Replacements in a Minibinder for Pyridoxine 5'-Phosphate Synthase

The target was bacterial pyridoxine 5'-phosphate synthase.

Target sequence: MTQLSVNVNKIALLRNSRGRNFPDLLAFSARFLDLGAAGITLHPRPDQRHARYDDVAALQHLCAERGRELNVEGYPAADFLEVVKSARPAQCTLVPDMPGQLTSDHGWEIERHATLLRPVIGELNDLGIRVSLFVDADYPALEWAREVGAARVELYTERFAESYGGAQAEAVFDTYRQAARRAQALGLGVNAGHDLDLHNLARFLDIPGILEVSIGHALVVECLELGMDTVLGRYLEICQS

Starting binder sequence: SEIERLKKELRKVERKLRRIERKVLRAIGDDNLDDPFYAEPVLQTDLFPEKREEYERLEDEAHEIDKKILALKNQ

Here is the predicted structure of the unmutated complex.
């Protein structure tokens, strides 16, 4: 059984495009939880044009009231960490999103950042916050996630999604299966996210022991096409398999 | 113990890294002087080539110490 976390960043983006609380981020998040989502994911960025730092506190309150998990994602700079430490979400996913022209489409080179990550992760662990690190499926040094104190890794599933249904689909799937196996052998929990959707998720979850999937952009688009109740029901049915 | 000796060496290297980071942030006028995660993107550019070279050398040294600690923990 895999837990579904709904990433609400695109709802926050739409809200910020207008001068009023519409869509109401908290109302939509509450409805996702009431429909059976295990948690909410939010990625506040430094510019706060999408999710804002005060959204974190509000969503943590909501998740706590419902007995569900908030997952906060971001680059571990001090302003982000202050928000995370103040809200104390169930999980924090650290991403290597560097300012400037570098993208956040790659995982950590953990061993190269270990001296910086270790104290950060230690602080979060001491506050009872579960730490997950973004990694590429072919990252060769997963033992460093354990060494710096992370409890989980999140596999970056863009390649899986892009290859799905094509000539390379089985080879790419095998890369993800092996990454999950290696992480689990090290005692790491395995999450996954990015470009997972109703079409490809069942195949991805043929990998044993995936603990959580974080789904945002595709889920929001699917909800526009099919309705929230239908979409959440379908995702939960797949995650229960 | 050998692990504690290596951790002490690592802390010395870390202090040198933090000093370079602070100098870089001060030079560009950034108010976040104590946050290495703000300094590292600047150090990956060519704005401070001598500081970048020393920073990379110290990162390699820290990584080698970390590898020794990890190997001892796995015995």
């Amino acid at each position: 059984m895999t837990q579904l976390s709904v990433n609400v960043n695109k709802i926050a983006l739409l809200r910020n495009s207008r001068g009023r609380n519409f869509p109401d981020l908290l109302a939509f998040s509450a409805r996702f939880l009431d429909l059976g989502a295990a948690g909410i994911t939010l990625h506040p960025r430094p510019d706060q044009r999408h999710a804002r730092y005060d959204d974190v506190a509000a969503l943590q309150h909501l998740c706590a009231e419902r007995g569900r998990e908030l997952n906060v994602e971001g680059y571990p700079a001090a302003d982000f960490l202050e928000v995370v430490k103040s809200a104390r979400p169930a999980q924090c996913t650290l991403v290597p999103d560097m300012p400037g022209q570098l993208t956040s489409d790659h995982g950590w080179e953990i061993e190269r950042h270990a001296t910086l990550l270790r104290p950060v992760i230690g602080e979060l662990n001491d506050l009872g916050i579960r730490v997950s690190l973004f990694v590429d499926a072919d990252y060769p040094a997963l033992e460093w996630a354990r060494e710096v104190g992370a409890a989980r890794v999140e596999l970056y599933t863009e390649r899986f999604a892009e290859s799905y249904g094509g000539a390379q689909a089985e080879a790419v799937f095998d890369t993800y299966r092996q990454a999950a196996r290696r992480a689990q052998a090290l005692g790491l929990g395995v999450n996954a996210g990015h470009d997972l959707d109703l079409h490809n998720l069942a195949r991805f979850l043929d990998i044993p022991g995936i603990l959580e999937v974080s789904i945002g952009h595709a889920l929001v688009v699917e909800c526009l096409e099919l309705g929230m109740d239908t979409v959440l029901g379908r995702y939960l049915e797949i995650c229960q398999s | 113990s050998e692990i504690e000796r290596l951790k002490k060496e690592l802390r010395k290297v870390e202090r040198k890294l933090r000093r370079i980071e602070r100098k870089v942030l001060r030079a560009i006028g950034d108010d976040n002087l104590d946050d290495p995660f703000y300094a590292e993107p600047v150090l990956q550019t060519d704005l401070f080539p001598e500081k970048r070279e020393e920073y990379e050398r110290l990162e390699d040294e820290a990584h080698e110490i970390d590898k020794k600690i990890l190997a001892l923990k796995n015995q």

Every structure and binding outcome described here came from computation rather than experiment.

Round 1. The binder received p.Glu40Tyr + p.His63Tyr + p.Leu70Phe. In helix 2, Glu40 had hydrogen-bonded to target His113; in helix 3, His63 had rested on target Glu111, and Leu70 on target Trp144 and Glu147. The variant was predicted to bind better than the starting design and became the current lead. Tyr40 traded the hydrogen bond for packing against target Met98 and His113, Tyr63 extended to target Arg112, and Phe70 added target Glu143. Binder Leu10 also met target Thr115. The larger rings probably covered more surface, although their individual contributions could not be separated.

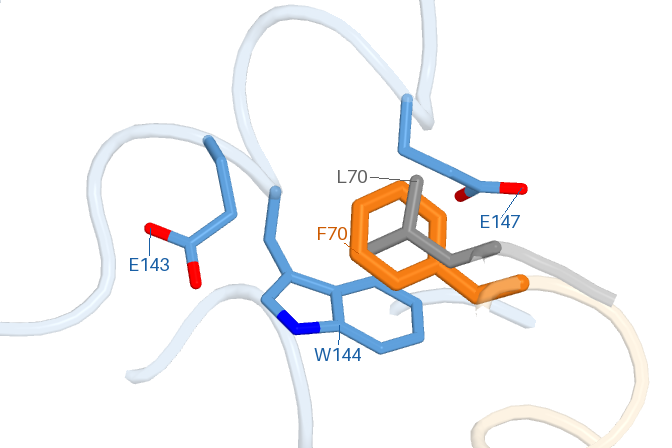
Binder p.Leu70Phe beside target Glu143, Trp144 and Glu147, with the old side chain gray, the new one orange and target residues blue. The close-ups each come from a single predicted structure, whose polar contacts are dashed; the discussion ignores those that don't recur across predictions.

Round 2. The replacement p.Asp66Asn altered a helix 3 residue that formed a salt bridge with target Arg118 and lay against target Trp144, close to the like charge of target Glu147. The result was a predicted loss in affinity, and the current lead stayed. Asn66 kept the tryptophan contact but offered Arg118 only a hydrogen bond. The salt bridge was apparently worth more than relief from the nearby negative charge.

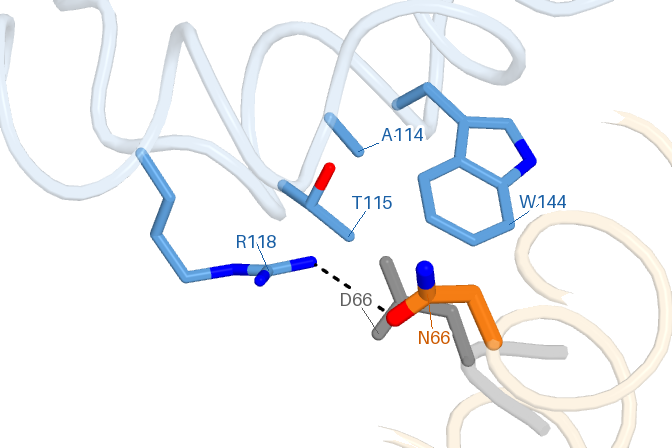
Binder p.Asp66Asn with target Ala114, Thr115, Arg118 and Trp144.

Round 3. In helix 1, p.Arg18Lys changed a residue that only grazed target Leu116. With lysine there, predicted binding weakened, and arginine was retained. The variant could not be placed reliably on the target. So faint an original contact did not explain the loss, especially as the positive charge was conserved.

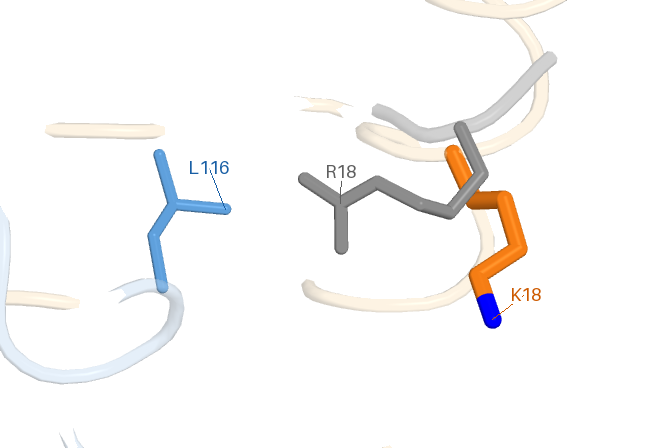
Binder p.Arg18Lys near target Leu116.

Round 4. The replacement p.Tyr63His restored the starting residue where tyrosine lay against target Glu111 and Arg112. The prediction suggested no real difference, and the current lead kept Tyr63. His63 lost the Arg112 contact but packed against Glu111 and hydrogen-bonded to its backbone, perhaps an even exchange. This suggested that the gain in round 1 owed more to position 40, position 70 or both.

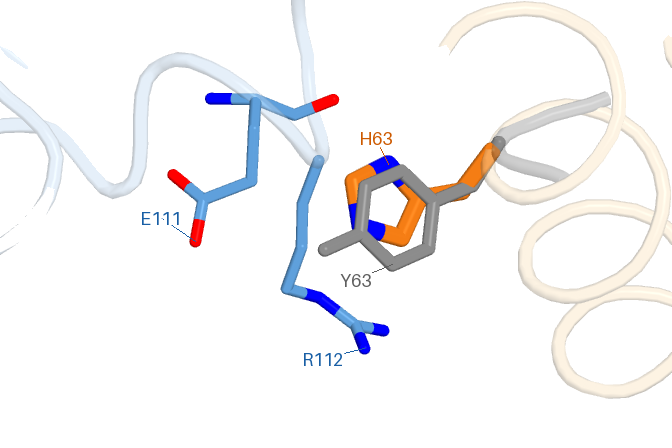
Binder p.Tyr63His with target Glu111 and Arg112.

Round 5. In the loop before helix 2, p.Asp35Leu removed a side chain that touched target Ala78 and hydrogen-bonded to its backbone. The modelled binder fell far short of the current lead and was dropped. No dependable binding pose emerged. Leucine is similar to aspartate in size, but its side chain cannot accept a hydrogen bond, so the loop probably lost an important anchor.

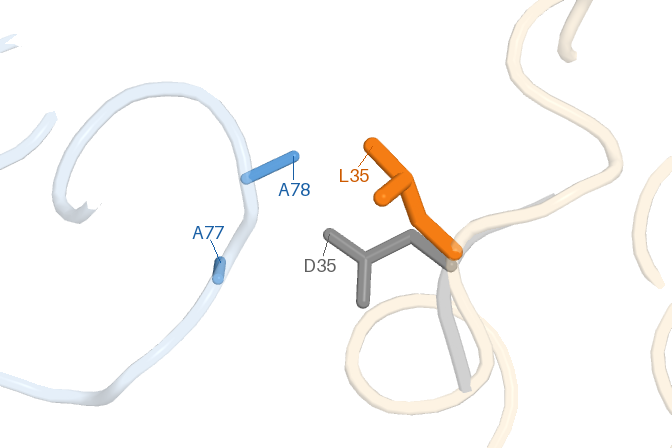
Binder p.Asp35Leu, laid onto the earlier design's pose, with target Ala77 and Ala78.

Round 6. The replacement p.Phe37Asn affected a helix 2 residue nestled among target Tyr75, Pro76, Ala77 and Leu116, with a backbone hydrogen bond to Tyr75. Against the target, the variant was predicted to perform far worse than the current lead, so Phe37 remained. The variant's position on the target was uncertain. A small polar amide was presumably a poor substitute for a ring in these largely hydrophobic surroundings.

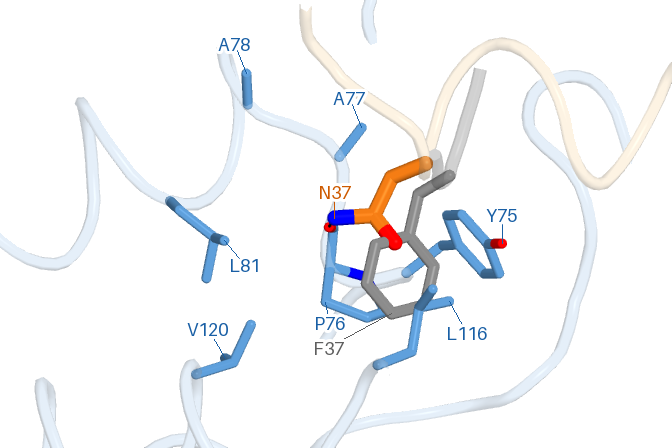
Binder p.Phe37Asn with target Tyr75, Pro76, Ala77, Ala78, Leu81, Leu116 and Val120.

Round 7. In helix 1, p.Glu14Lys reversed the charge of a residue in marginal contact with target Thr115. The variant showed a computed loss in affinity and was set aside. It settled into no convincing pose. The old contact explained little, though an added positive charge may have been unwelcome near a target helix carrying Arg112 and Arg118.

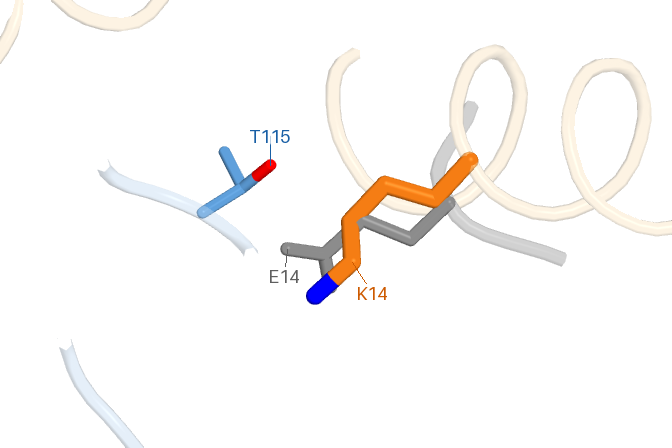
Binder p.Glu14Lys near target Thr115.

Round 8. The replacement p.Leu33Pro changed a loop residue with no consistent target contact. Predicted binding improved, and the variant became the current lead. Pro33 made no lasting contact either, but binder Phe37 gained target Trp108 and Leu117. Binder Phe37 and Tyr38 both left target Ala77, and binder Leu10 left target Thr115. Proline restricts the backbone, so it may have shaped the loop in a way that seated Phe37 better.

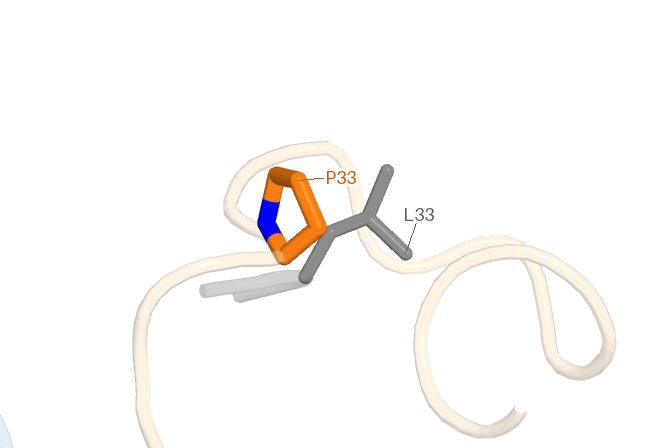
Binder p.Leu33Pro, with no target residue close enough to be drawn.

Round 9. In helix 2, p.Pro41Ala exchanged a residue that leaned on target Met98. The calculation pointed to a gain in affinity, and this variant took over as the current lead. Ala41 preserved the contact and binder Gln44 joined it on Met98, while binder Pro36 drew back from target Leu116. Alanine supplies the backbone amide hydrogen that proline lacks, and may have let the helix settle more comfortably.

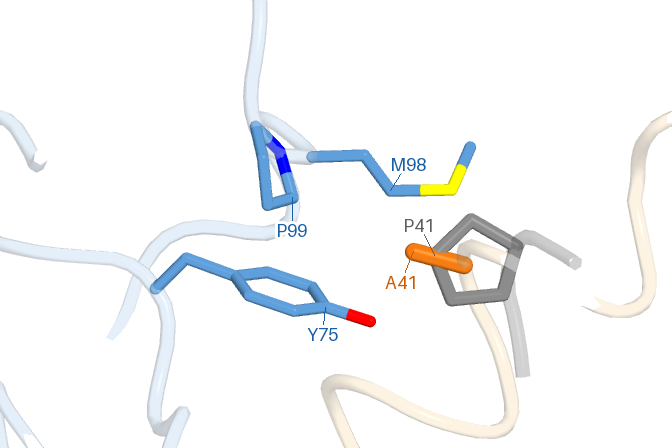
Binder p.Pro41Ala with target Tyr75, Met98 and Pro99.

Round 10. Three helix 2 neighbours changed in p.Pro36Ala + p.Phe37Met + p.Tyr38Asn. Pro36 had skimmed target Leu116, and Tyr38 had brushed target Tyr75, Ala77 and Pro99. Phe37 had packed among target Tyr75, Pro76, Trp108, Leu116, Leu117 and Val120. The modelled binder underperformed the current lead by a wide margin and was discarded. Ala36 and Asn38 made only faint contacts, while Met37 kept the backbone hydrogen bond to Tyr75 and most of the packing but lost Val120. A flexible chain may have filled the pocket less well than a ring, though no replacement was isolated here.

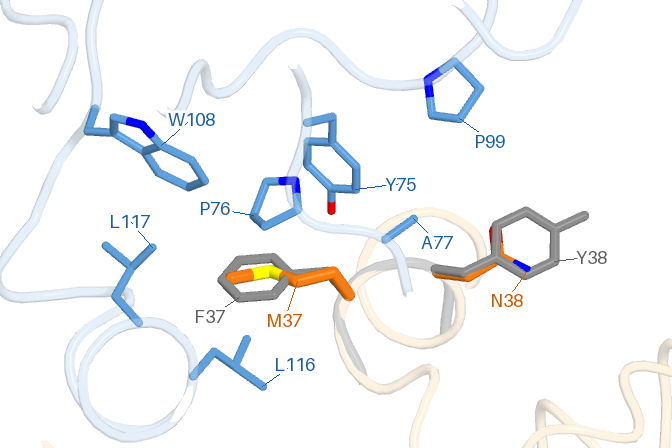
Binder p.Phe37Met + p.Tyr38Asn with target Tyr75, Pro76, Ala77, Pro99, Trp108, Leu116 and Leu117.

Round 11. The replacement p.Asp66Asn was tried on the updated lead, where Asp66 still paired with target Arg118 and touched target Trp144 near Glu147. The variant was predicted to bind less well than the current lead and was not kept. Once more a neutral hydrogen bond replaced the salt bridge. The same outcome in two backgrounds strengthened the inference that this charge mattered.

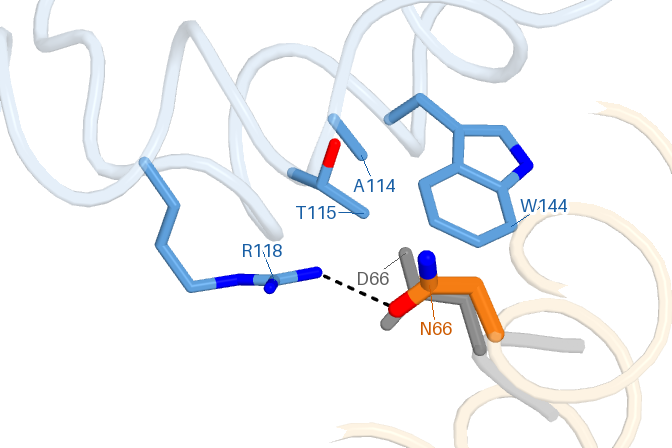
Binder p.Asp66Asn in the updated lead, with target Ala114, Thr115, Arg118 and Trp144.

Round 12. In helix 3, p.Glu59Lys changed a residue just within reach of target Arg112. Predicted affinity declined, so Glu59 stayed. Lys59 formed hydrogen bonds to target His113 and the backbone of Arg112. Placing a positive charge beside an arginine probably cost more than these new bonds returned.

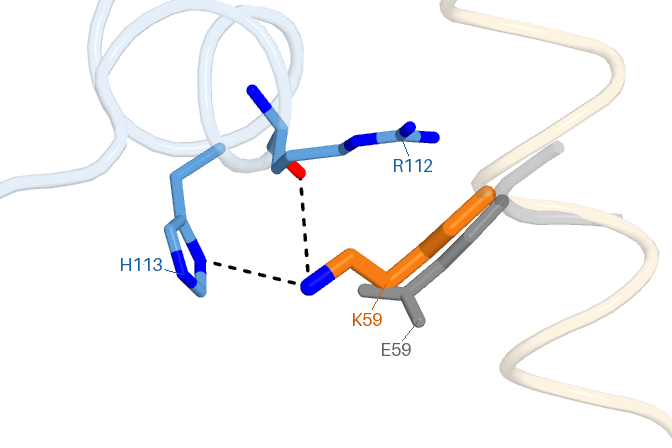
Binder p.Glu59Lys with target Arg112 and His113.

Round 13. Next came p.Leu17Met + p.Asn32Tyr + p.Pro36Ala. Each old residue had only a glancing target contact: Leu17 in helix 1 with Thr115, Asn32 in the loop with Ala78, and Pro36 in helix 2 with Leu116. With this combination, computed binding strengthened, giving a new current lead. Met17 packed against Thr115, while Tyr32 lay across target Ala78 and Asp79 and hydrogen-bonded to target Glu82. Ala36 remained peripheral. Elsewhere, binder Tyr40 gained target Leu116, and binder Ala41 gained target Tyr75. The longer side chains at 17 and 32 plausibly closed gaps, but the credit belonged to the combination.

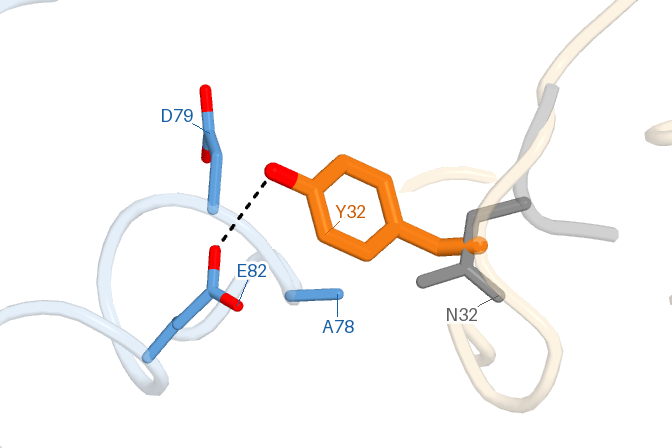
Binder p.Asn32Tyr with target Ala78, Asp79 and Glu82.

Round 14. The binder received p.Lys7Gln + p.Tyr38Gly + p.Arg52Lys. Lys7 in helix 1 and Arg52 in helix 3 had no regular target partners, whereas Tyr38 now rested on target Pro99. Affinity was expected to be about the same, and the current lead was retained. Gln7 and Lys52 also stayed clear of the target, Gly38 only brushed target Ala77, and binder Tyr32 gained packing against target Glu82. The Pro99 contact seemed dispensable, unless other changes masked its loss.

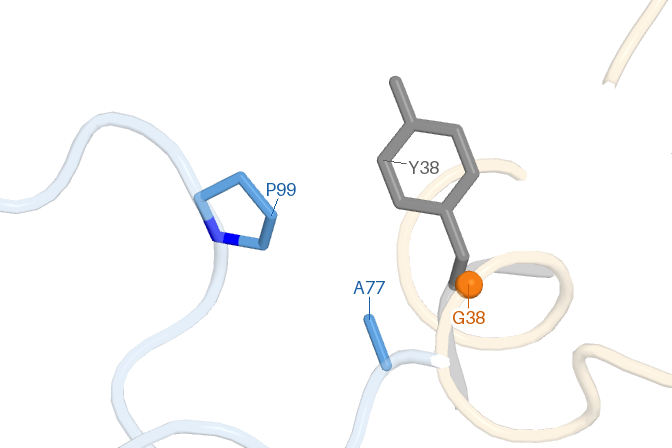
Binder p.Tyr38Gly with target Ala77 and Pro99.

Round 15. The combination was p.Tyr32Arg + p.Asp66Phe + p.Phe70His. Tyr32 had engaged target Ala78, Asp79 and Glu82; Asp66, target Arg118 and Trp144; and Phe70, target Glu143, Trp144 and Glu147. The modelled binder did far worse than the current lead and was rejected. Arg32 formed salt bridges with Asp79 and Glu82, Phe66 spread over target Ala114, Thr115, Arg118 and Trp144, and His70 touched Glu143 and Trp144 while hydrogen-bonding to Glu147. Losing the Arg118 salt bridge was a likely contributor, given rounds 2 and 11, but the other replacements may also have hurt.

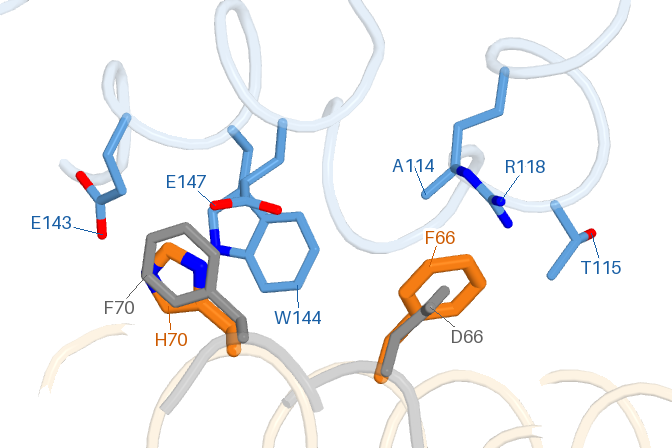
Binder p.Asp66Phe + p.Phe70His with target Ala114, Thr115, Arg118, Glu143, Trp144 and Glu147.

Round 16. Alone, p.Tyr38Gly removed the ring that lay on target Pro99. The variant was predicted to perform on par with the current lead, which remained in place. Gly38 made only slight contact with target Tyr75 and Ala77, and binder Tyr32 again packed against target Glu82. The ring at 38 therefore appeared to add little overall, making position 37 the likelier source of the loss in round 10.

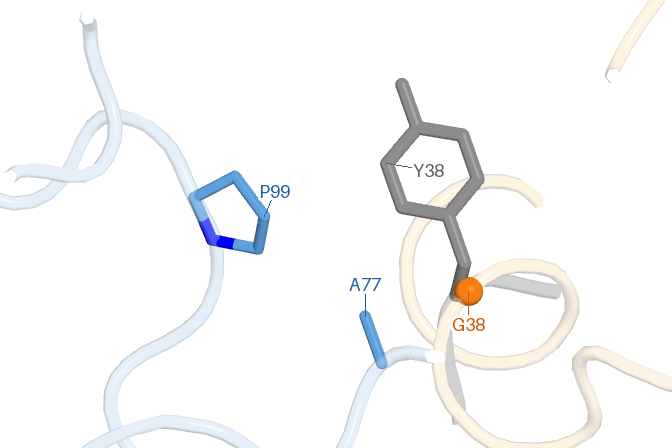
Binder p.Tyr38Gly as a single replacement, with target Ala77 and Pro99.

Round 17. In helix 1, p.Glu21Trp enlarged a residue at the fringe of target Leu116. The computed result was a loss in affinity, and Glu21 was kept. Trp21 did pack against Leu116, so the contacts did not account for the decline. The bulk may have been awkward, or the lost negative charge useful.

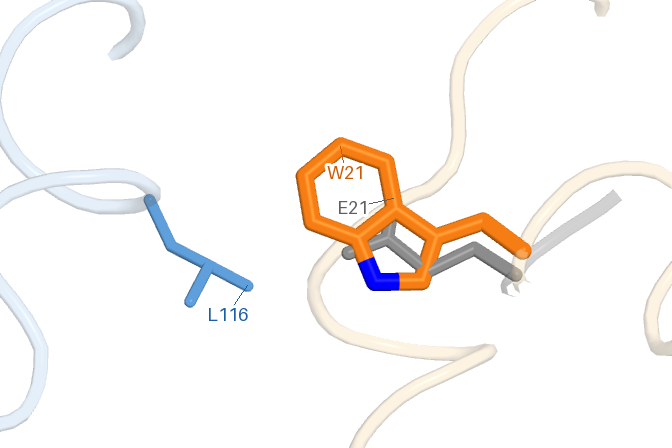
Binder p.Glu21Trp beside target Leu116.

Round 18. The binder received p.Tyr32Asn + p.Ala41Pro + p.Tyr63Phe. Tyr32 had contacted target Ala78, Asp79 and Glu82, Ala41 had touched target Tyr75 and Met98, and Tyr63 had rested on target Glu111. Predicted binding weakened sharply, and the current lead stood. Asn32 retained only a faint Ala78 contact and Pro41 a faint Tyr75 contact, while Phe63 touched Glu111 and target Arg112. Binder Tyr38 lost target Pro99, and binder Gln44 lost Met98. Restoring proline probably undid the benefit of round 9, and the shorter residue at 32 may have added to the cost.

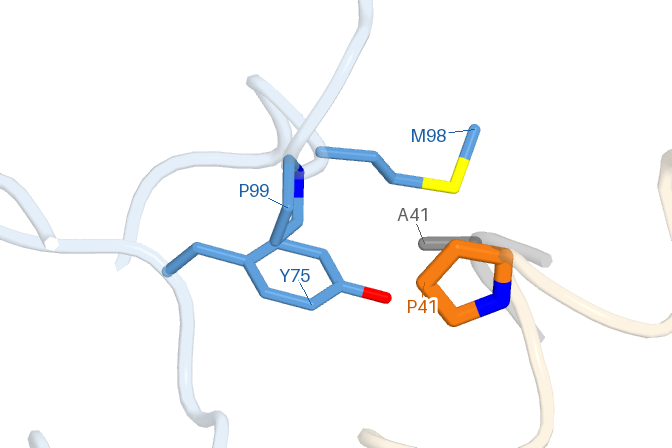
Binder p.Ala41Pro with target Tyr75, Met98 and Pro99.

The best design overall came from round 13. It carried p.Leu17Met + p.Asn32Tyr + p.Leu33Pro + p.Pro36Ala + p.Glu40Tyr + p.Pro41Ala + p.His63Tyr + p.Leu70Phe and was predicted to bind far better than the start, with a confidently modelled interface.

Final binder sequence: SEIERLKKELRKVERKMRRIERKVLRAIGDDYPDDAFYAYAVLQTDLFPEKREEYERLEDEAYEIDKKIFALKNQ

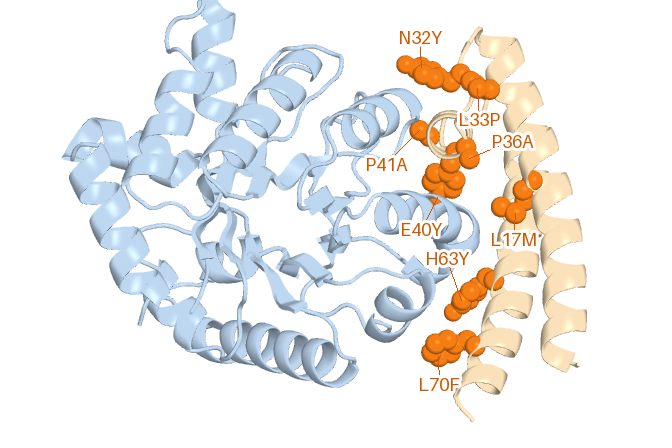
The whole final complex, with the target pale blue, the binder pale orange and side chains that differ from the start as orange spheres.

The predictions favored three main binder anchors: an aromatic Phe37 in the hydrophobic pocket between target Tyr75, Trp108 and Leu116; a hydrogen-bond acceptor, Asp35, at the backbone of target Ala78; and a negative Asp66 opposite target Arg118. Binder Pro33 and Ala41 each helped alone, probably by shaping the backbone. As parts of combinations, the predictions also favored binder Tyr40 on target Met98 and His113, Phe70 on target Trp144, Tyr32 beside target Asp79 and Glu82, and Met17 on target Thr115. In the final model, binder Asp60 paired with target Arg112 and binder Glu14 hydrogen-bonded to Thr115. Binder position 38 tolerated glycine, and position 63 histidine. The predictions argued against a small polar residue at binder position 37, leucine at 35, a neutral residue at 66, proline at 41, tryptophan at 21, and lysine at 14, 18 or 59.